A minibinder against a bacterial histidine triad protein

We start with a 70-residue helical minibinder that lays its first and third helices against a mostly helical patch on a bacterial histidine triad (HIT) protein. Every structure here, and every gain, loss or tie, is a computational estimate rather than a measurement.

The target is: MELHPQLAADCHELGRWPEGTLLLHKNAAVRWFILVPDTDATDLLDALPALQQNLLARCTAISKVLKEDLSYPKVNFGAIGNVVPQLHLHVIGRHQNDPCWPAPVWGHLQESREYEAAEVEGLKELFASRHRLLVDR

The starting binder is: MTESDREAFADLIARALRVVSDDHDPGEMEEVLEEFEEFVRRRGDAGFSARDRRVLDAQMRLLRRYRDAQ

A model of the two together, with the target as the first chain:
Amino acid sequence: MELHPQLAADCHELGRWPEGTLLLHKNAAVRWFILVPDTDATDLLDALPALQQNLLARCTAISKVLKEDLSYPKVNFGAIGNVVPQLHLHVIGRHQNDPCWPAPVWGHLQESREYEAAEVEGLKELFASRHRLLVDR
Amino acid sequence: MTESDREAFADLIARALRVVSDDHDPGEMEEVLEEFEEFVRRRGDAGFSARDRRVLDAQMRLLRRYRDAQ
């Protein structure tokens, strides 16, 4: 299944799981992961129960990287989809000093920062090593 | 790399990502860089695939750049 153009424009692709594609939002001011499931469903709650469970297990893996490897004390989780209808699940590391705490990142993130290529490569390797993400060479 | 080495490598990457994401002191960046260098030295070149070596080198170059910019 092809990635929606807006998600492709806004994100680095980190790799794939059988359930879908893991993306990193390009704005490095917040650690913002996006899981794009391989499904025609546009809302998570309409997906088959087995898919829902597998997606939540992957989102839990993302949360573990955020909390255990990257030391974020809080994770935000959500699915909106009003502009980009392709189902995509946000898993976002938060802390009291991030640019928009306590507001959600949507509509409140004014600061922008770019990732270095080596940072993106490190994140790919971290997910590959810890959670079996399939990464491109 | 062995499974133990793969785990150590992932731990070093996680630590590097933490220190470059925040405004950390140069001493911490130097400490992480020294640990990467020792990790490579202990295993020698034969212990790494070409890909693993490229990832290691990229992390060390990033850390050196941030340290030198402090």
């Amino acid at each position: 299944m092809e990635l929606h153009p807006q998600l492709a424009a806004d994100c680095h692709e980190l790799g794939r799981w059988p359930e879908g594609t893991l993306l990193l939002h390009k704005n490095a001011a917040v650690r913002w992961f996006i899981l794009v499931p391989d499904t025609d469903a546009t809302d998570l709650l309409d997906a088959l129960p087995a898919l829902q469970q597998n997606l939540l297990a992957r989102c839990t893996a993302i949360s573990k990287v955020l909390k255990e490897d990257l030391s974020y004390p809080k994770v935000n989780f959500g699915a909106i989809g009003n502009v980009v209808p392709q189902l995509h699940l946000h898993v976002i590391g938060r802390h009291q000093n991030d640019p928009c705490w306590p507001a959600p990142v949507w509509g409140h993130l004014q600061e922008s920062r770019e990732y270095e290529a080596a940072e993106v490569e490190g994140l790919k390797e971290l997910f590959a090593s810890r959670h079996r993400l399939l990464v491109d060479r | 790399m062995t499974e133990s080495d793969r785990e150590a490598f992932a731990d070093l990457i996680a630590r590097a990502l933490r220190v470059v994401s925040d405004d950390h002191d140069p001493g911490e960046m130097e400490e992480v860089l020294e640990e990467f260098e020792e990790f490579v030295r202990r295993r020698g070149d034969a212990g790494f695939s070409a890909r693993d070596r490229r990832v290691l080198d990229a992390q060390m170059r990033l850390l050196r750049r941030y340290r030198d910019a402090q």

On the binder's first helix, I13, A14 and L17 cover a strip that includes target L70, G122, L123 and L126. Around it, binder R6 and R51 form salt bridges with target E125, binder D11 with target R130, and binder R65 with target E116. Each variant is made from the best design so far, which we call the reference, and all substitutions are in the binder.

We begin with R to N at position 6, I to L at 13 and Y to Q at 66. R6 pairs with target E125, I13 rests on target G122 and E125, and Y66 grazes target E116. The predicted effect is unfavorable. N6 and Q66 make no lasting contact and L13 keeps only E125, so lost charge pairing and packing may both matter.

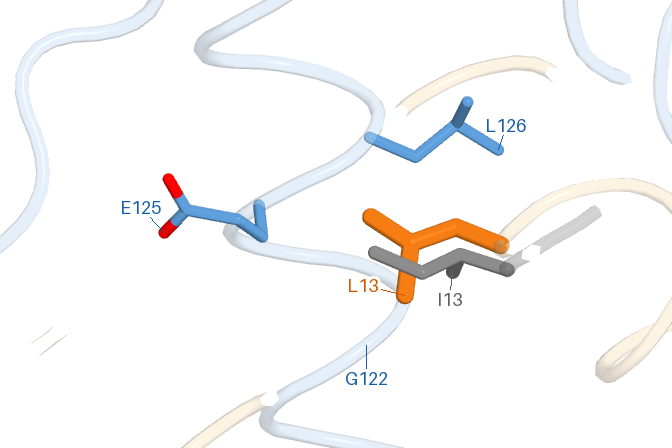
I to L at 13 near target G122, E125 and L126, with the old side chain gray, the new one orange and target residues blue. These views use one predicted model apiece and draw its polar contacts as dashes; the description keeps to bonds found in a majority of the models.

Next is A to L at position 10, where alanine just brushes target L126, S129 and R130. With leucine in place, the target is predicted to be engaged better than by the reference. L10 packs against those residues and target E125, probably filling space that alanine leaves empty, and binder E7 gains a salt bridge to target R130. This becomes the reference.

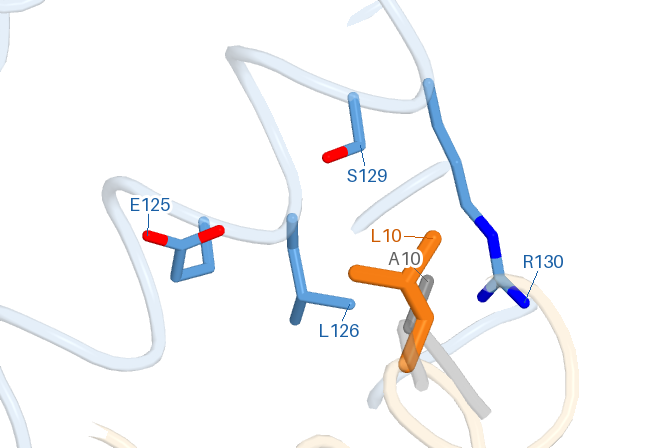
A to L at 10, with target E125, L126, S129 and R130.

Now take A to V at position 14, R to M at 18 and Q to E at 59. A14 sits against target D69 and L126, while R18 and Q59 hydrogen-bond to the target backbone at D69 and A118, respectively. Afterward, the computed affinity is far lower. No reliable binding pose emerges. Valine may crowd its site, and glutamate adds charge near an acidic surface, but we cannot separate the effects.

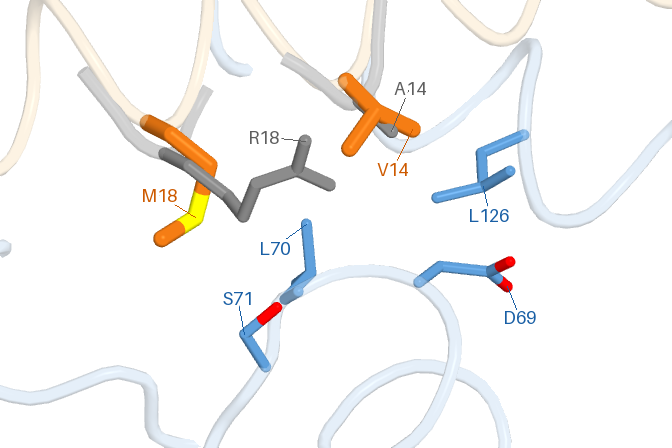
A to V at 14 and R to M at 18, with target D69, L70, S71 and L126.

Consider L to M at position 17, R to H at 51 and R to G at 65. L17 nestles among target L70, E119, G122 and L123, while R51 and R65 pair with target E125 and E116. Swapping these in is expected to leave a much weaker binder. M17 retains only L70 and E119, H51 trades the salt bridge for hydrogen bonds, and G65 loses contact. Both the core and its charged rim seem to suffer.

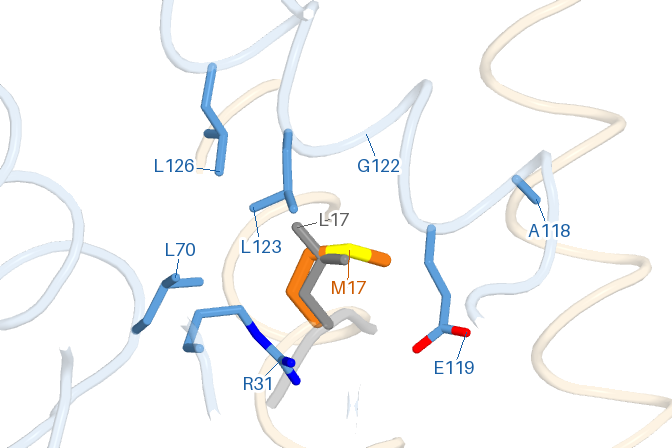
L to M at 17, with target residues including L70, E119, G122 and L123.

Another variant has L to I at position 10, I to S at 13 and Y to N at 66. L10 lies against target E125, L126, S129 and R130, I13 covers target G122 and E125, and Y66 now hydrogen-bonds to target R113. The prediction is strongly unfavorable. The binder cannot be placed with confidence, perhaps because it sheds hydrophobic surface and branches differently at position 10.

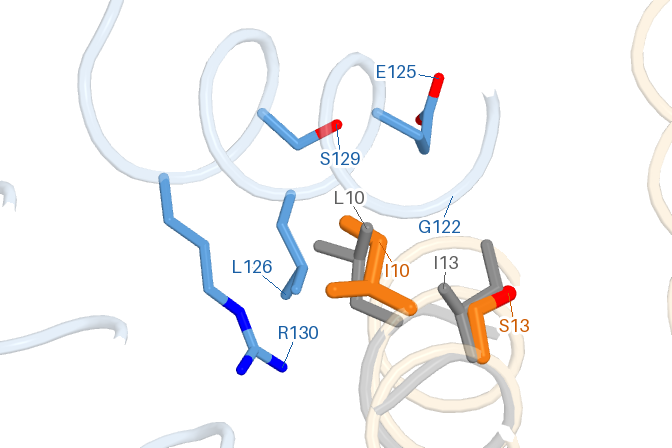
L to I at 10 and I to S at 13, with target G122, E125, L126, S129 and R130.

We turn to F to Y at position 9, R to W at 18 and R to E at 65. F9 skims target E125, R18 contacts target D69 and L70, and R65 pairs with target E116. With these in place, modelled engagement is far worse than the reference's. The pose is uncertain, although repulsion between E65 and target E116 is a plausible contributor.

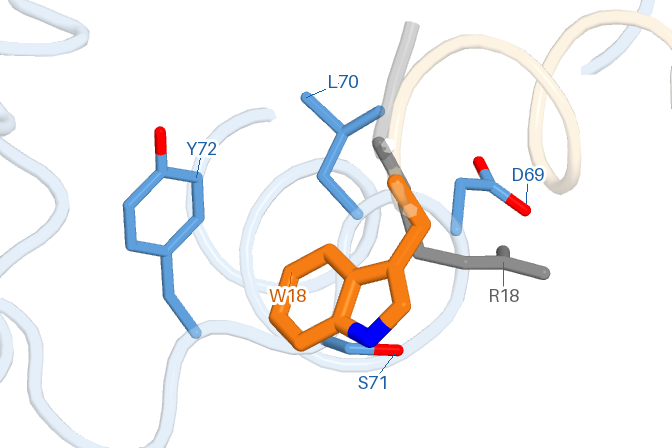
R to W at 18, laid onto the earlier design's pose, with target D69, L70, S71 and Y72.

What about L to H at position 10, replacing the leucine against target E125, L126, S129 and R130? The predicted affinity is much lower. Histidine hydrogen-bonds to S129 but gives up L126 and R130, and binder R51 stops packing against target R137. A polar bond apparently cannot repay the lost hydrophobic fit.

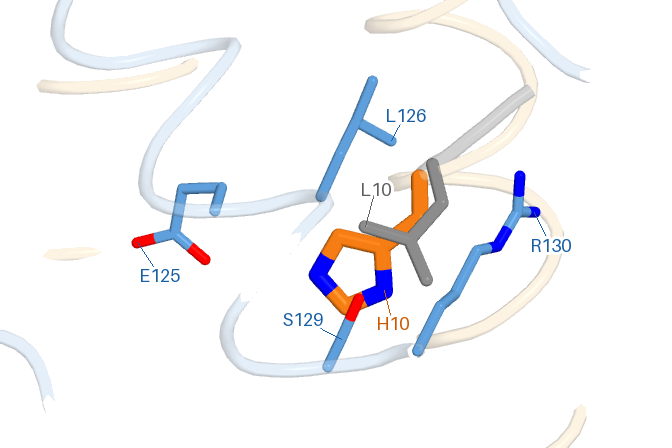
L to H at 10, with target E125, L126, S129 and R130.

Now come E to D at position 7 and D to R at 22. E7 pairs with target R130, and D22, in the loop after the first helix, hydrogen-bonds to target H95. The swap should leave about as good a binder, by prediction. D7 keeps the salt bridge and adds a backbone hydrogen bond with R130. R22 bonds to the backbone of target S71 and lies against target Y72 and H95. The extra contacts bring no clear benefit, and the reference stays.

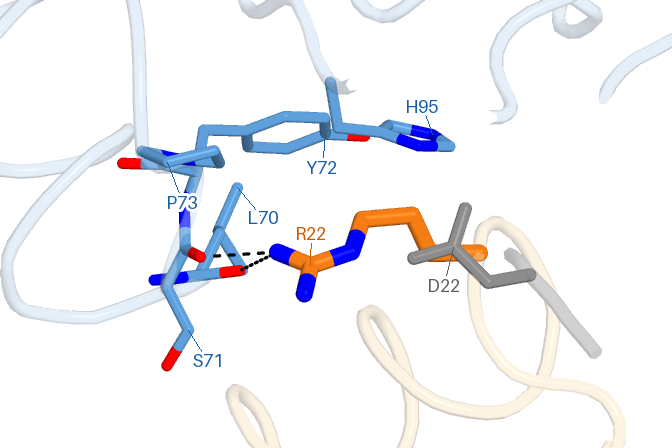
D to R at 22, with target L70, S71, Y72, P73 and H95.

The next variant combines E to D at position 7 and D to R at 22 with V to L at 19. E7 and D22 contact target R130 and H95 as before, while V19 has no lasting target contact. The computed effect is favorable. D7 and R22 repeat their contacts, and R22 also bonds to the backbone of target L70. L19, the only difference from the previous variant, stays off the target, so it may act indirectly by steadying the helix or positioning the loop. All three carry forward.

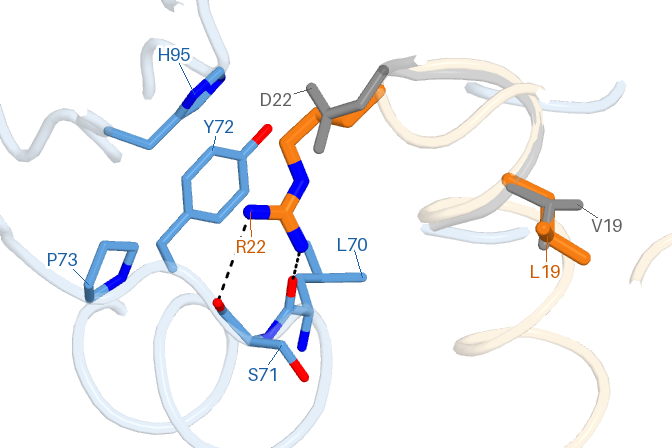
D to R at 22 and V to L at 19, with target L70, S71, Y72, P73 and H95.

Take L to Y at position 10, Q to M at 59 and Y to W at 66. L10 occupies its site by target L126, while Q59 and Y66 hydrogen-bond to target A118 and R113. With these in place, the target is expected to be engaged less well than by the reference. Y10 misses target L126 and R130, as histidine does. Both hydrogen bonds vanish, as does the salt bridge from binder R6, so the cost may be shared.

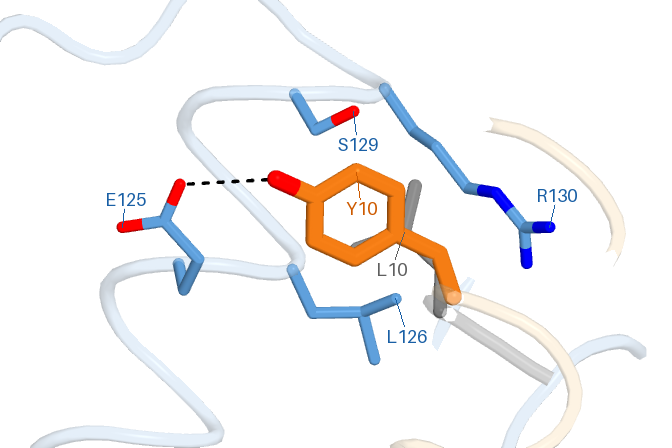
L to Y at 10, with target E125, L126, S129 and R130.

Then we have R to K at position 6, L to Y at 17 and S to D at 21. R6 pairs with target E125, L17 sits by target L70 and L123, and S21 hydrogen-bonds to target R31. After these substitutions, the modelled affinity is far lower. There is no dependable pose to inspect, though tyrosine may be too bulky for the leucine's site.

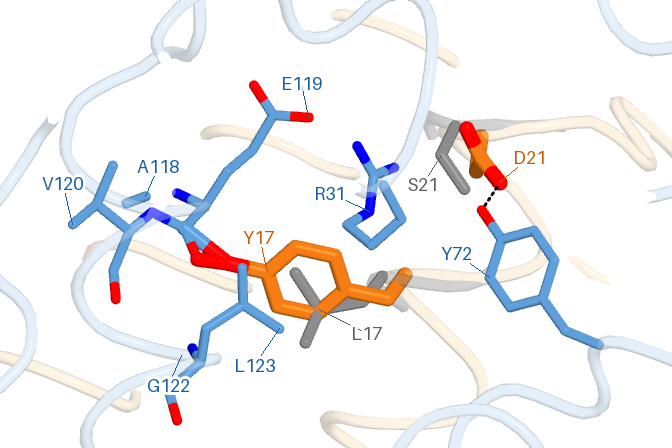
L to Y at 17 and S to D at 21, with target residues including R31, Y72, E119 and L123.

Consider S to A at position 21 and V to L at 55. S21 bonds to target R31, and V55 only just reaches target E125. Swapping these in yields a binder predicted to be stronger. A21 lightly touches target R31, Y72 and R113, while L55 settles against target E121 and E125, although binder I13 loses E125. Leucine's reach and alanine's preference for helices could each help. This is the new reference.

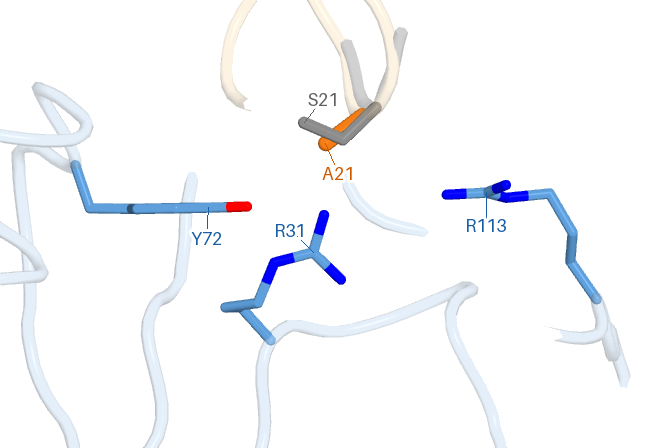
S to A at 21, with target R31, Y72 and R113.

On the second helix we have G to A at position 27, where glycine makes no lasting target contact. The prediction is essentially no effect. Alanine also stays clear of the target, which probably explains the tie, and we keep glycine.

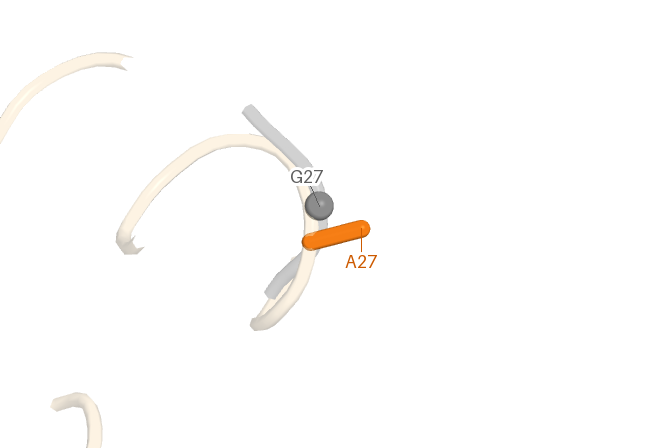
G to A at 27, with no target residue close enough to draw.

Next come R to T at position 18 and E to K at 28. R18 now only grazes target L70 and S71, and E28 is off the interface. With both in place, computed engagement about matches the reference's. T18 bonds to the backbone of target L70, binder L17 gains a backbone hydrogen bond with target R31, and K28 finds no partner. Arginine seems dispensable here, but the reference stays.

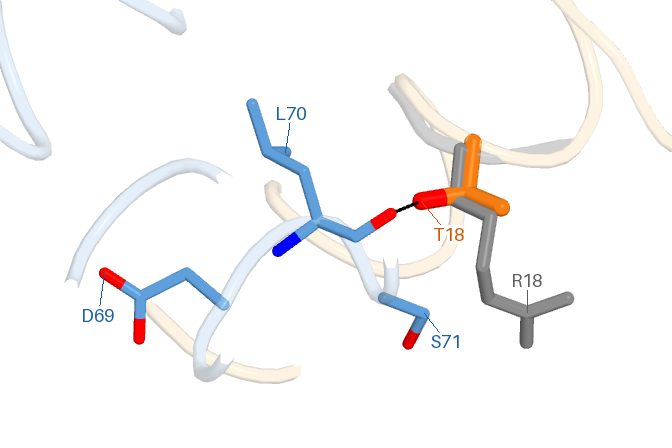
R to T at 18, with target D69, L70 and S71.

Now take A to L at position 14 and L to F at 17. A14 meets target D69 and L126, and L17 meets target L70, E119, G122 and L123. The expected affinity is much lower. No convincing pose remains, suggesting that one or both larger side chains overfill the interface.

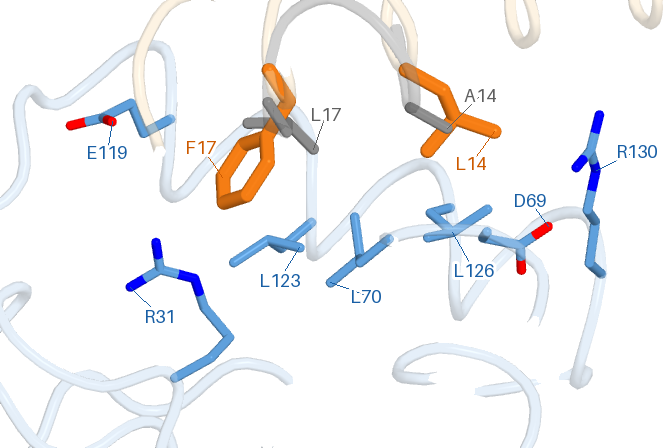
L to F at 17 and A to L at 14, with target residues including D69, L70, L123 and L126.

Another pairing is A to E at position 14 and R to E at 65. A14 lies against target D69 and L126, and R65 pairs with target E116. This swap is predicted to leave a far weaker binder. The pose is again unresolved. Each glutamate would face an acidic target residue, making repulsion a likely cause.

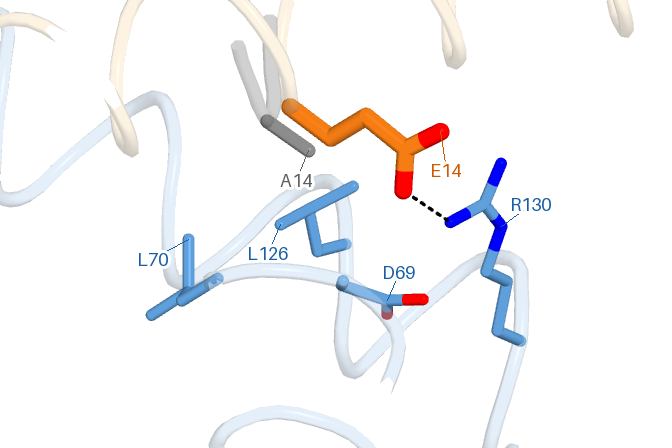
A to E at 14, with target D69, L70, L126 and R130.

The best design overall carries E to D at position 7, A to L at 10, V to L at 19, S to A at 21, D to R at 22 and V to L at 55. It is predicted to bind far better than the start, with a confidently modelled interface.

Its sequence is: MTESDRDAFLDLIARALRLVARDHDPGEMEEVLEEFEEFVRRRGDAGFSARDRRLLDAQMRLLRRYRDAQ

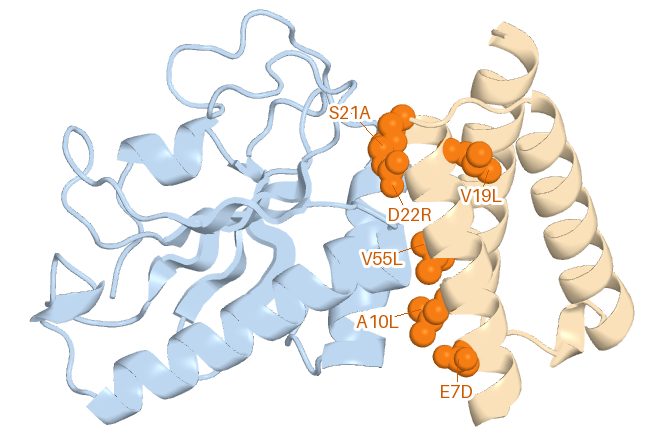
The final complex, with the target pale blue, the binder pale orange and side chains that differ from the start as orange spheres.

So what does this target want? The predictions favor a closely fitted hydrophobic face on the binder's first helix: leucine at 10 against target L126, isoleucine at 13 over target G122, a small alanine at 14, and leucine at 17 by target L70 and L123. Position 10 has the cleanest evidence, since the others change only in combinations.

Around that face, they favor binder arginines at 6, 51 and 65 opposite target E125 and E116, and acidic residues at 7 and 11 opposite target R130. Binder Q59 and Y66 supply hydrogen bonds, while L55 and R22 extend the contact as parts of favorable combinations. They argue against polar or aromatic rings at 10, extra bulk at 14 or 17, and negative charge facing target D69 or E116.